The target is the chemotaxis protein CheW from Spongiibacteraceae.

Target sequence: MSGELQSTIAANELATLLIPMSGKQLVLPNVSVAEIIPYIEPQADDDKPDWYLGAFNWRNTDVPLVSFEAMNGESSGGQGKDRRIAVLNGLVDNQRLPFCGIVTEGVPRLMRIMPDEVSADEGATKGPSELSSVMVSGEKAVIPDVDFIQQEVLNVL

Starting minibinder sequence: SKNLYMQIKTKMMKQAFKEEFEKLMKENEKEGLKEAEEIVSKYKKKGIKEFNKIRDEYKDDPDKLEKKLKKHISDTIDALRKELKRKKQ

Predicted structure:
Amino acid sequence: MSGELQSTIAANELATLLIPMSGKQLVLPNVSVAEIIPYIEPQADDDKPDWYLGAFNWRNTDVPLVSFEAMNGESSGGQGKDRRIAVLNGLVDNQRLPFCGIVTEGVPRLMRIMPDEVSADEGATKGPSELSSVMVSGEKAVIPDVDFIQQEVLNVL
Amino acid sequence: SKNLYMQIKTKMMKQAFKEEFEKLMKENEKEGLKEAEEIVSKYKKKGIKEFNKIRDEYKDDPDKLEKKLKKHISDTIDALRKELKRKKQ
Repeated sequence: MSGELQSTIAANELATLLIPMSGKQLVLPNVSVAEIIPYIEPQADDDKPDWYLGAFNWRNTDVPLVSFEAMNGESSGGQGKDRRIAVLNGLVDNQRLPFCGIVTEGVPRLMRIMPDEVSADEGATKGPSELSSVMVSGEKAVIPDVDFIQQEVLNVL
Repeated sequence: SKNLYMQIKTKMMKQAFKEEFEKLMKENEKEGLKEAEEIVSKYKKKGIKEFNKIRDEYKDDPDKLEKKLKKHISDTIDALRKELKRKKQ
């Protein structure tokens, strides 16, 4: 087992990204995000759900781009001039979807968190694309259900 | 709470696990092992499936979850390394 893998599984402090969205933030491990890039207009596909924004070419790979907010039953976000694409690594061993992009409202921030810095966000209503609503170091965030998101994309490809 | 912390950490562990499979595949392909992709893909599919099963089974016991995931990752990678070494000899 590599030293990098050993260090990752032993870590108690997690390197995470807070990803700005419309009206909320997502929290993910830094390593779940392959790259943050400037917005690229996708090739739309009118036969797919409204949350499927299209596909774009990234590093010679066609990557689906989705609206997390629309998939989550909310209004689409990502119309601001500071929007980005967060290219997520696939969590499922599936050659059909090695990467998936989400549109952000701005530039993600790095945050390091300890176990005691994560608590429930009481009173938050959970959408279908969310695992949990949390407080991380005093900030509200959502842990996204990336397995659900990627499965929904696979279902429409 | 440690349950919520582990929802984040399991994503980190899963990504690192996947990256180790890719590293091993590339290293053994460079060393001339033609079967590297096939062998690694087999272990990866089985390894990730069991990872998800452990995650779901122990979601409410974060200490046991973390311990079982660490052991599963270690055992899977060790078995894969032994198989790759055997095939090169």

Every structure and outcome here reflects a prediction model's view of the interface, not a lab measurement.

## Y5->L/E20->A

With Y5->L/E20->A, predicted binding weakened sharply relative to the starting design, which remained the parent (the best design so far). In the binder's first helix, Y5 had hydrogen-bonded to the backbone of target N12 and nestled against target L14, M114, P115 and V118. Binder E20 had hydrogen-bonded to target S2 and touched target L5. Neither new side chain can form hydrogen bonds, but the variant could not be placed reliably, and the blame cannot be divided between the replacements.

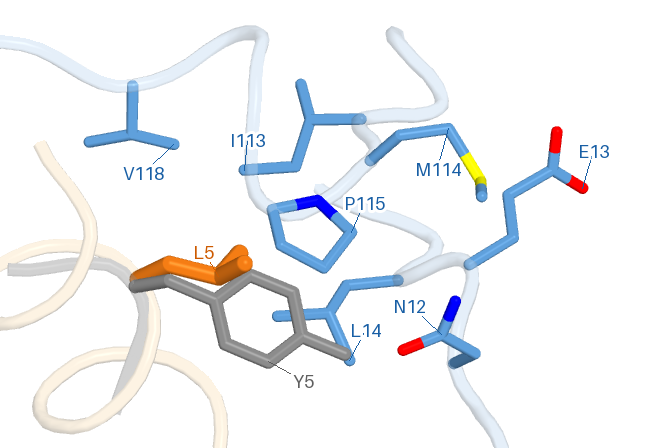
Y5->L laid onto the parent's pose, with the old side chain gray, the new one orange and target residues, including N12, L14 and M114, blue. Only one of the repeated predictions is pictured each time, with dashes for its possible hydrogen bonds; the text follows the consensus of the predictions, so the two can differ.

## I8->W

The I8->W variant was predicted to be a much worse binder. In the first helix, I8 had rested against target L14, V27, P29 and I143. Tryptophan kept those partners and added target T16 and I113, but binder L4 changed partners and binder Q7 lost its hydrogen bond to target S132. The large ring probably disturbed the fit of its neighbors.

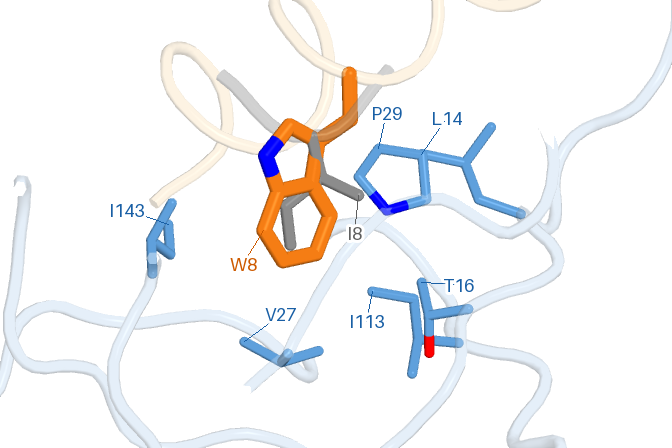
I8->W among target L14, T16, V27, P29, I113 and I143.

## E20->D

Checked in silico, E20->D looked like a major downgrade. The model found no dependable pose, so the fate of the contacts with target S2 and L5 is unknown. Aspartate keeps the negative charge on a shorter side chain and is less suited to a helix, either of which may have hurt.

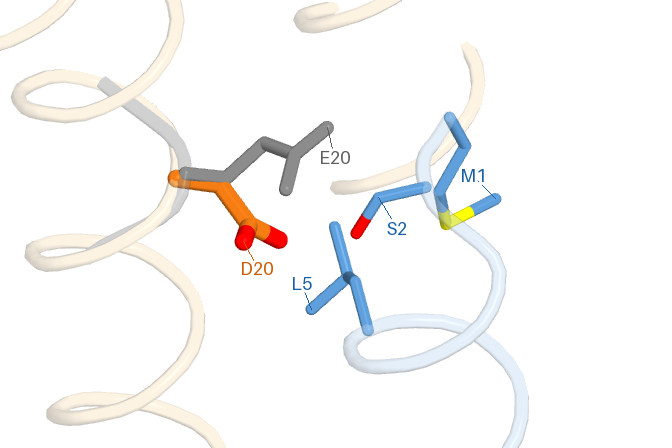
E20->D laid onto the parent's pose, near target M1, S2 and L5.

## E20->Q

Built into the parent, E20->Q greatly tightened predicted binding, and this variant became the new parent. Glutamine still touched target L5 but gave up the hydrogen bonds to target S2. Elsewhere, binder K11 gained contacts with target P144 and V146, binder K18 hydrogen-bonded to target N94, and binder A16 left target T8.

Glutamine has glutamate's length without its charge. Taken with the aspartate result, this suggests that the position suits a neutral side chain with some reach.

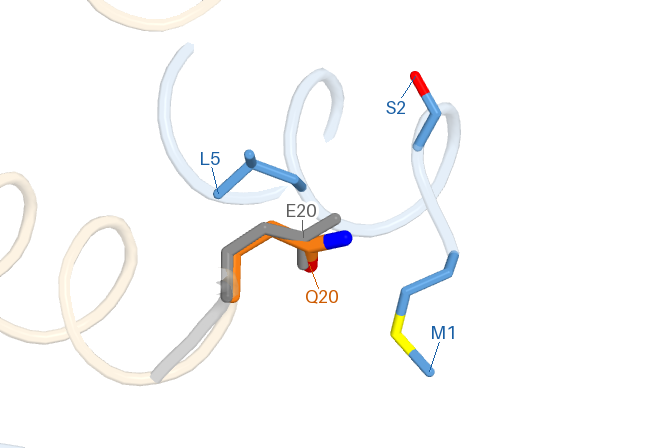
E20->Q beside target M1, S2 and L5.

## K11->V

The K11->V replacement was computed to be favorable for binding and was carried forward. From the first helix, lysine had lain against target L28, P29 and V146 and hydrogen-bonded to the backbone of target P144. Valine touched only target P29, so added contacts do not explain the gain. It may instead have avoided the cost of holding a flexible, charged chain against a nonpolar patch.

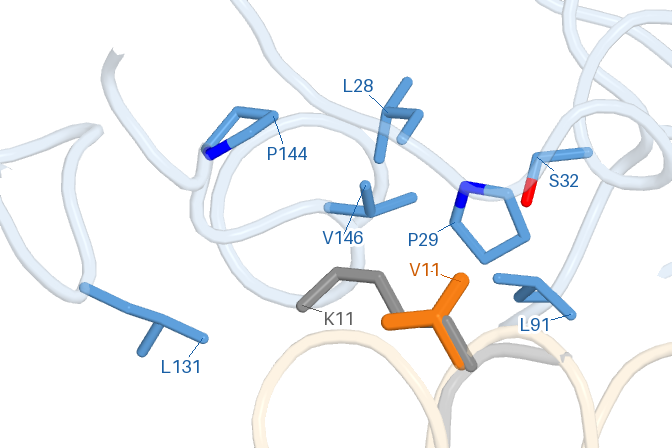
K11->V with target L28, P29, P144 and V146.

## K70->V

By the model's reckoning, the K70->V variant was about as good a binder as the parent, which was kept. In the third helix, lysine had touched target I9 and A10. Valine retained the contact with target I9, and binder K2 picked up target P115. The positive charge at position 70 apparently mattered little.

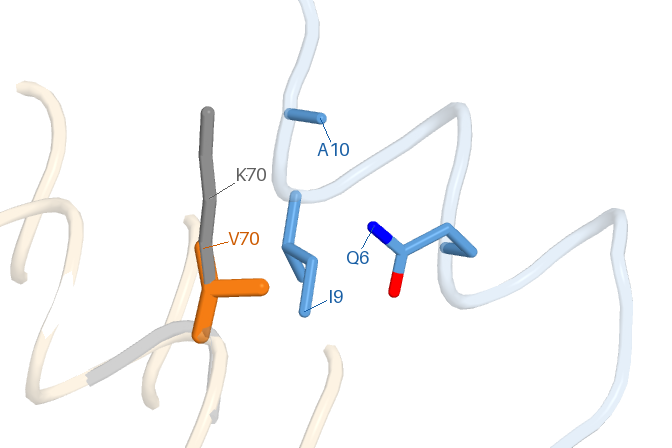
K70->V near target Q6, I9 and A10.

## R55->F

For R55->F, the prediction was weaker binding than the parent's. Arginine had reached from the second helix to form a salt bridge with target D147, whereas phenylalanine found no lasting partner. A hydrogen bond to the backbone of target L91 also passed from binder K14 to binder K18. Losing the charge pair is the likeliest cause, since a nonpolar ring offers a carboxylate little.

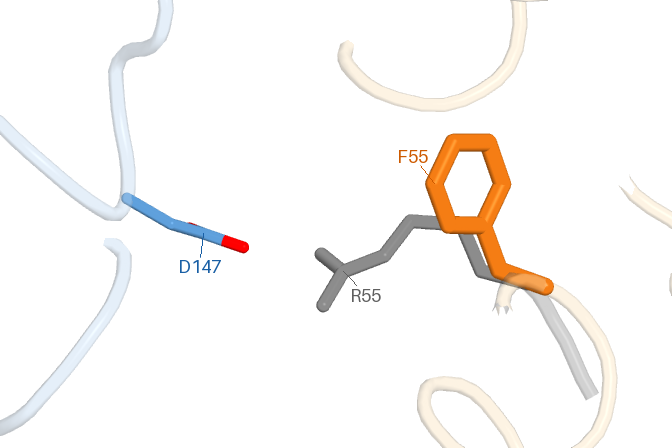
R55->F and target D147.

## Q15->T

The model marked Q15->T as probably a neutral change, and it was not kept. In the first helix, glutamine had touched target V31 and N89, while the shorter threonine reached only V31. The contact with target N89 seemed dispensable.

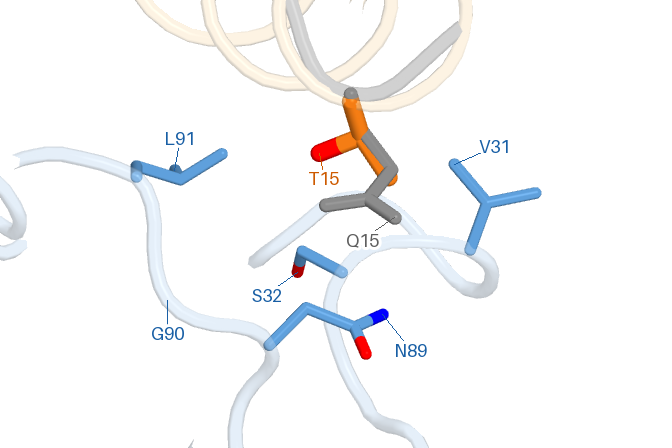
Q15->T beside target V31, S32 and N89.

## I77->S

In silico, I77->S looked like a wash, leaving the parent in place. This third-helix isoleucine had only grazed target L5, and serine sat against target M1 instead. With so little hydrophobic contact to lose, a small polar residue presumably cost little.

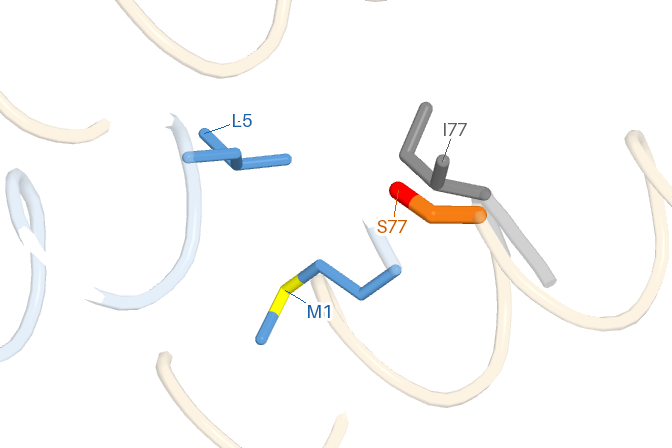
I77->S near target M1 and L5.

## Q15->M

Introduced into the parent, Q15->M greatly loosened modelled binding. Where glutamine had met target V31 and N89, methionine lay against target P29 and V146, and the binder shifted. Binder Y5, Q7 and I8 lost contact with target V118, I143 and V27, respectively. New contacts, including a salt bridge from binder K18 to target D147, did not compensate. The long nonpolar chain may have drawn the helix toward a different patch.

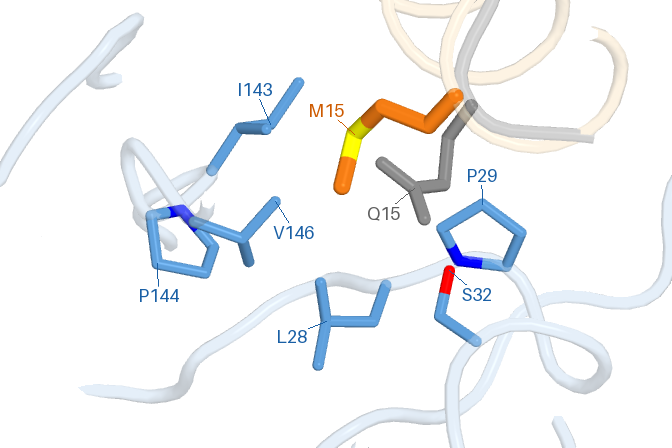
Q15->M with the parent laid onto the new pose, near target L28, P29 and V146.

## I77->V

The I77->V replacement had essentially no predicted effect on binding and was not adopted. Like serine, valine traded a glancing touch on target L5 for contact with target M1. Similar results from polar and nonpolar residues suggest a tolerant edge of the interface.

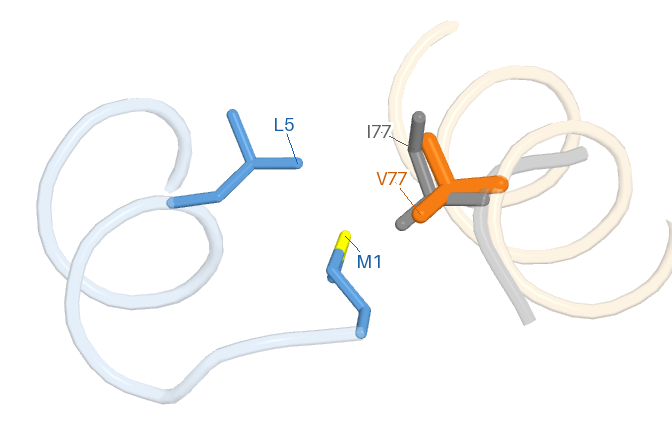
I77->V near target M1 and L5.

## V11->T/K14->F

As the model saw it, the V11->T/K14->F variant was a far weaker binder than the parent. Threonine kept valine's contact with target P29. One helical turn along, phenylalanine still touched target L91 but lacked lysine's hydrogen bond to that residue's backbone and its salt bridge with target D147. Binder K18 also let go of target L91 and N94.

The lost polar bonds are plausible culprits, but so is a hydroxyl beside the target's nonpolar proline. Neither replacement was tried alone.

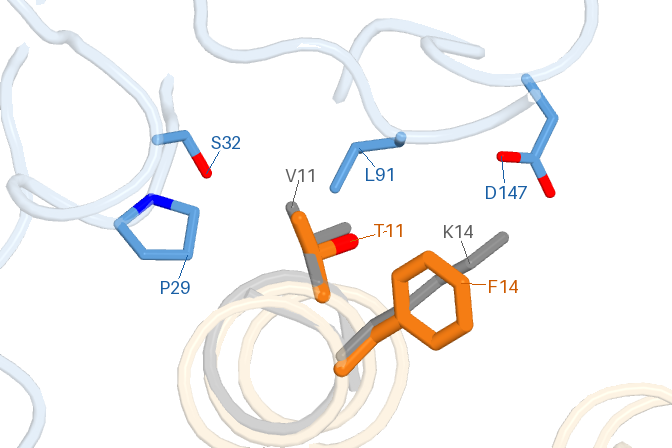
V11->T/K14->F with target P29, S32, L91 and D147.

## D78->A

With D78->A, predicted binding was about unchanged, and the parent stayed. Neither residue made a persistent target contact from this third-helix position in the comparison, which fits the flat result.

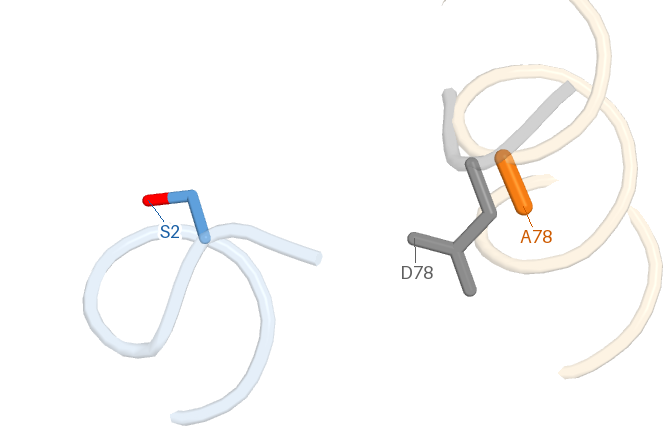
D78->A and target S2.

## Q15->T/K18->L

The Q15->T/K18->L variant came out of the prediction as probably a better binder, and it became the parent. Threonine touched target V31 and S32 in place of V31 and N89. Leucine, also in the first helix, kept lysine's contact with target L91 but dropped its hydrogen bond to target N94, which binder K44 took up.

Because Q15->T alone had been neutral in the same parent, the gain points to K18->L, either alone or in cooperation with threonine. A nonpolar side chain plausibly suits target L91 better than a charged one does here.

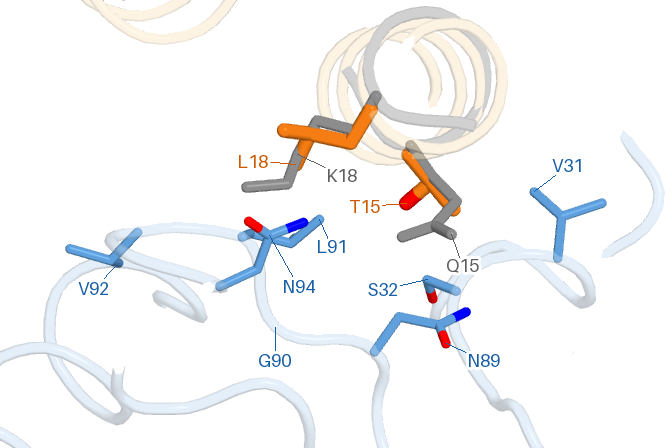
Q15->T/K18->L with target V31, S32, N89, L91 and N94.

## S41->T

Checked computationally, S41->T looked like an even trade and was not retained. The second-helix serine had hydrogen-bonded to target Q95, which threonine merely brushed. That bond probably contributed little.

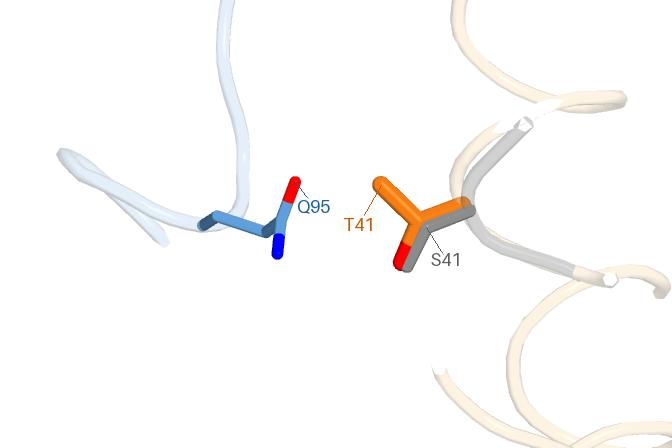
S41->T beside target Q95.

## What the predictions favor

The best design overall carried K11->V/Q15->T/K18->L/E20->Q. It had a confidently modelled interface and was predicted to bind far better than the start.

Final sequence: SKNLYMQIKTVMMKTAFLEQFEKLMKENEKEGLKEAEEIVSKYKKKGIKEFNKIRDEYKDDPDKLEKKLKKHISDTIDALRKELKRKKQ

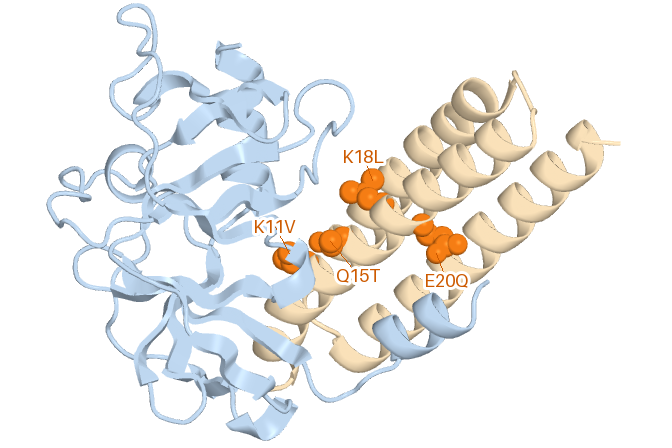
The final complex, with the target pale blue, the binder pale orange and the side chains that differ from the start as orange spheres.

The predictions favor an interface carried mainly by the binder's first helix. Binder L4, Y5, I8 and M12 covered a largely nonpolar target surface that includes L14, V27, P29, V134 and I143. Position 8 preferred isoleucine to bulky tryptophan, while the other three were never varied alone.

Along the same helix, the predictions favor uncharged residues at several sites: valine at 11 against target P29, leucine at 18 against target L91 (tested alongside threonine at 15), and glutamine at 20 against target L5. Positive charge appears useful opposite target D147, supplied by binder R55 and, on less direct evidence, K14. Binder positions 41, 70, 77 and 78 tolerated the replacements tried.

The choices to avoid in the binder are a large ring at 8, methionine at 15, an acid at 20 and removal of the salt bridges to target D147. Matching each patch in size and charge seemed to matter more to predicted binding than adding contacts.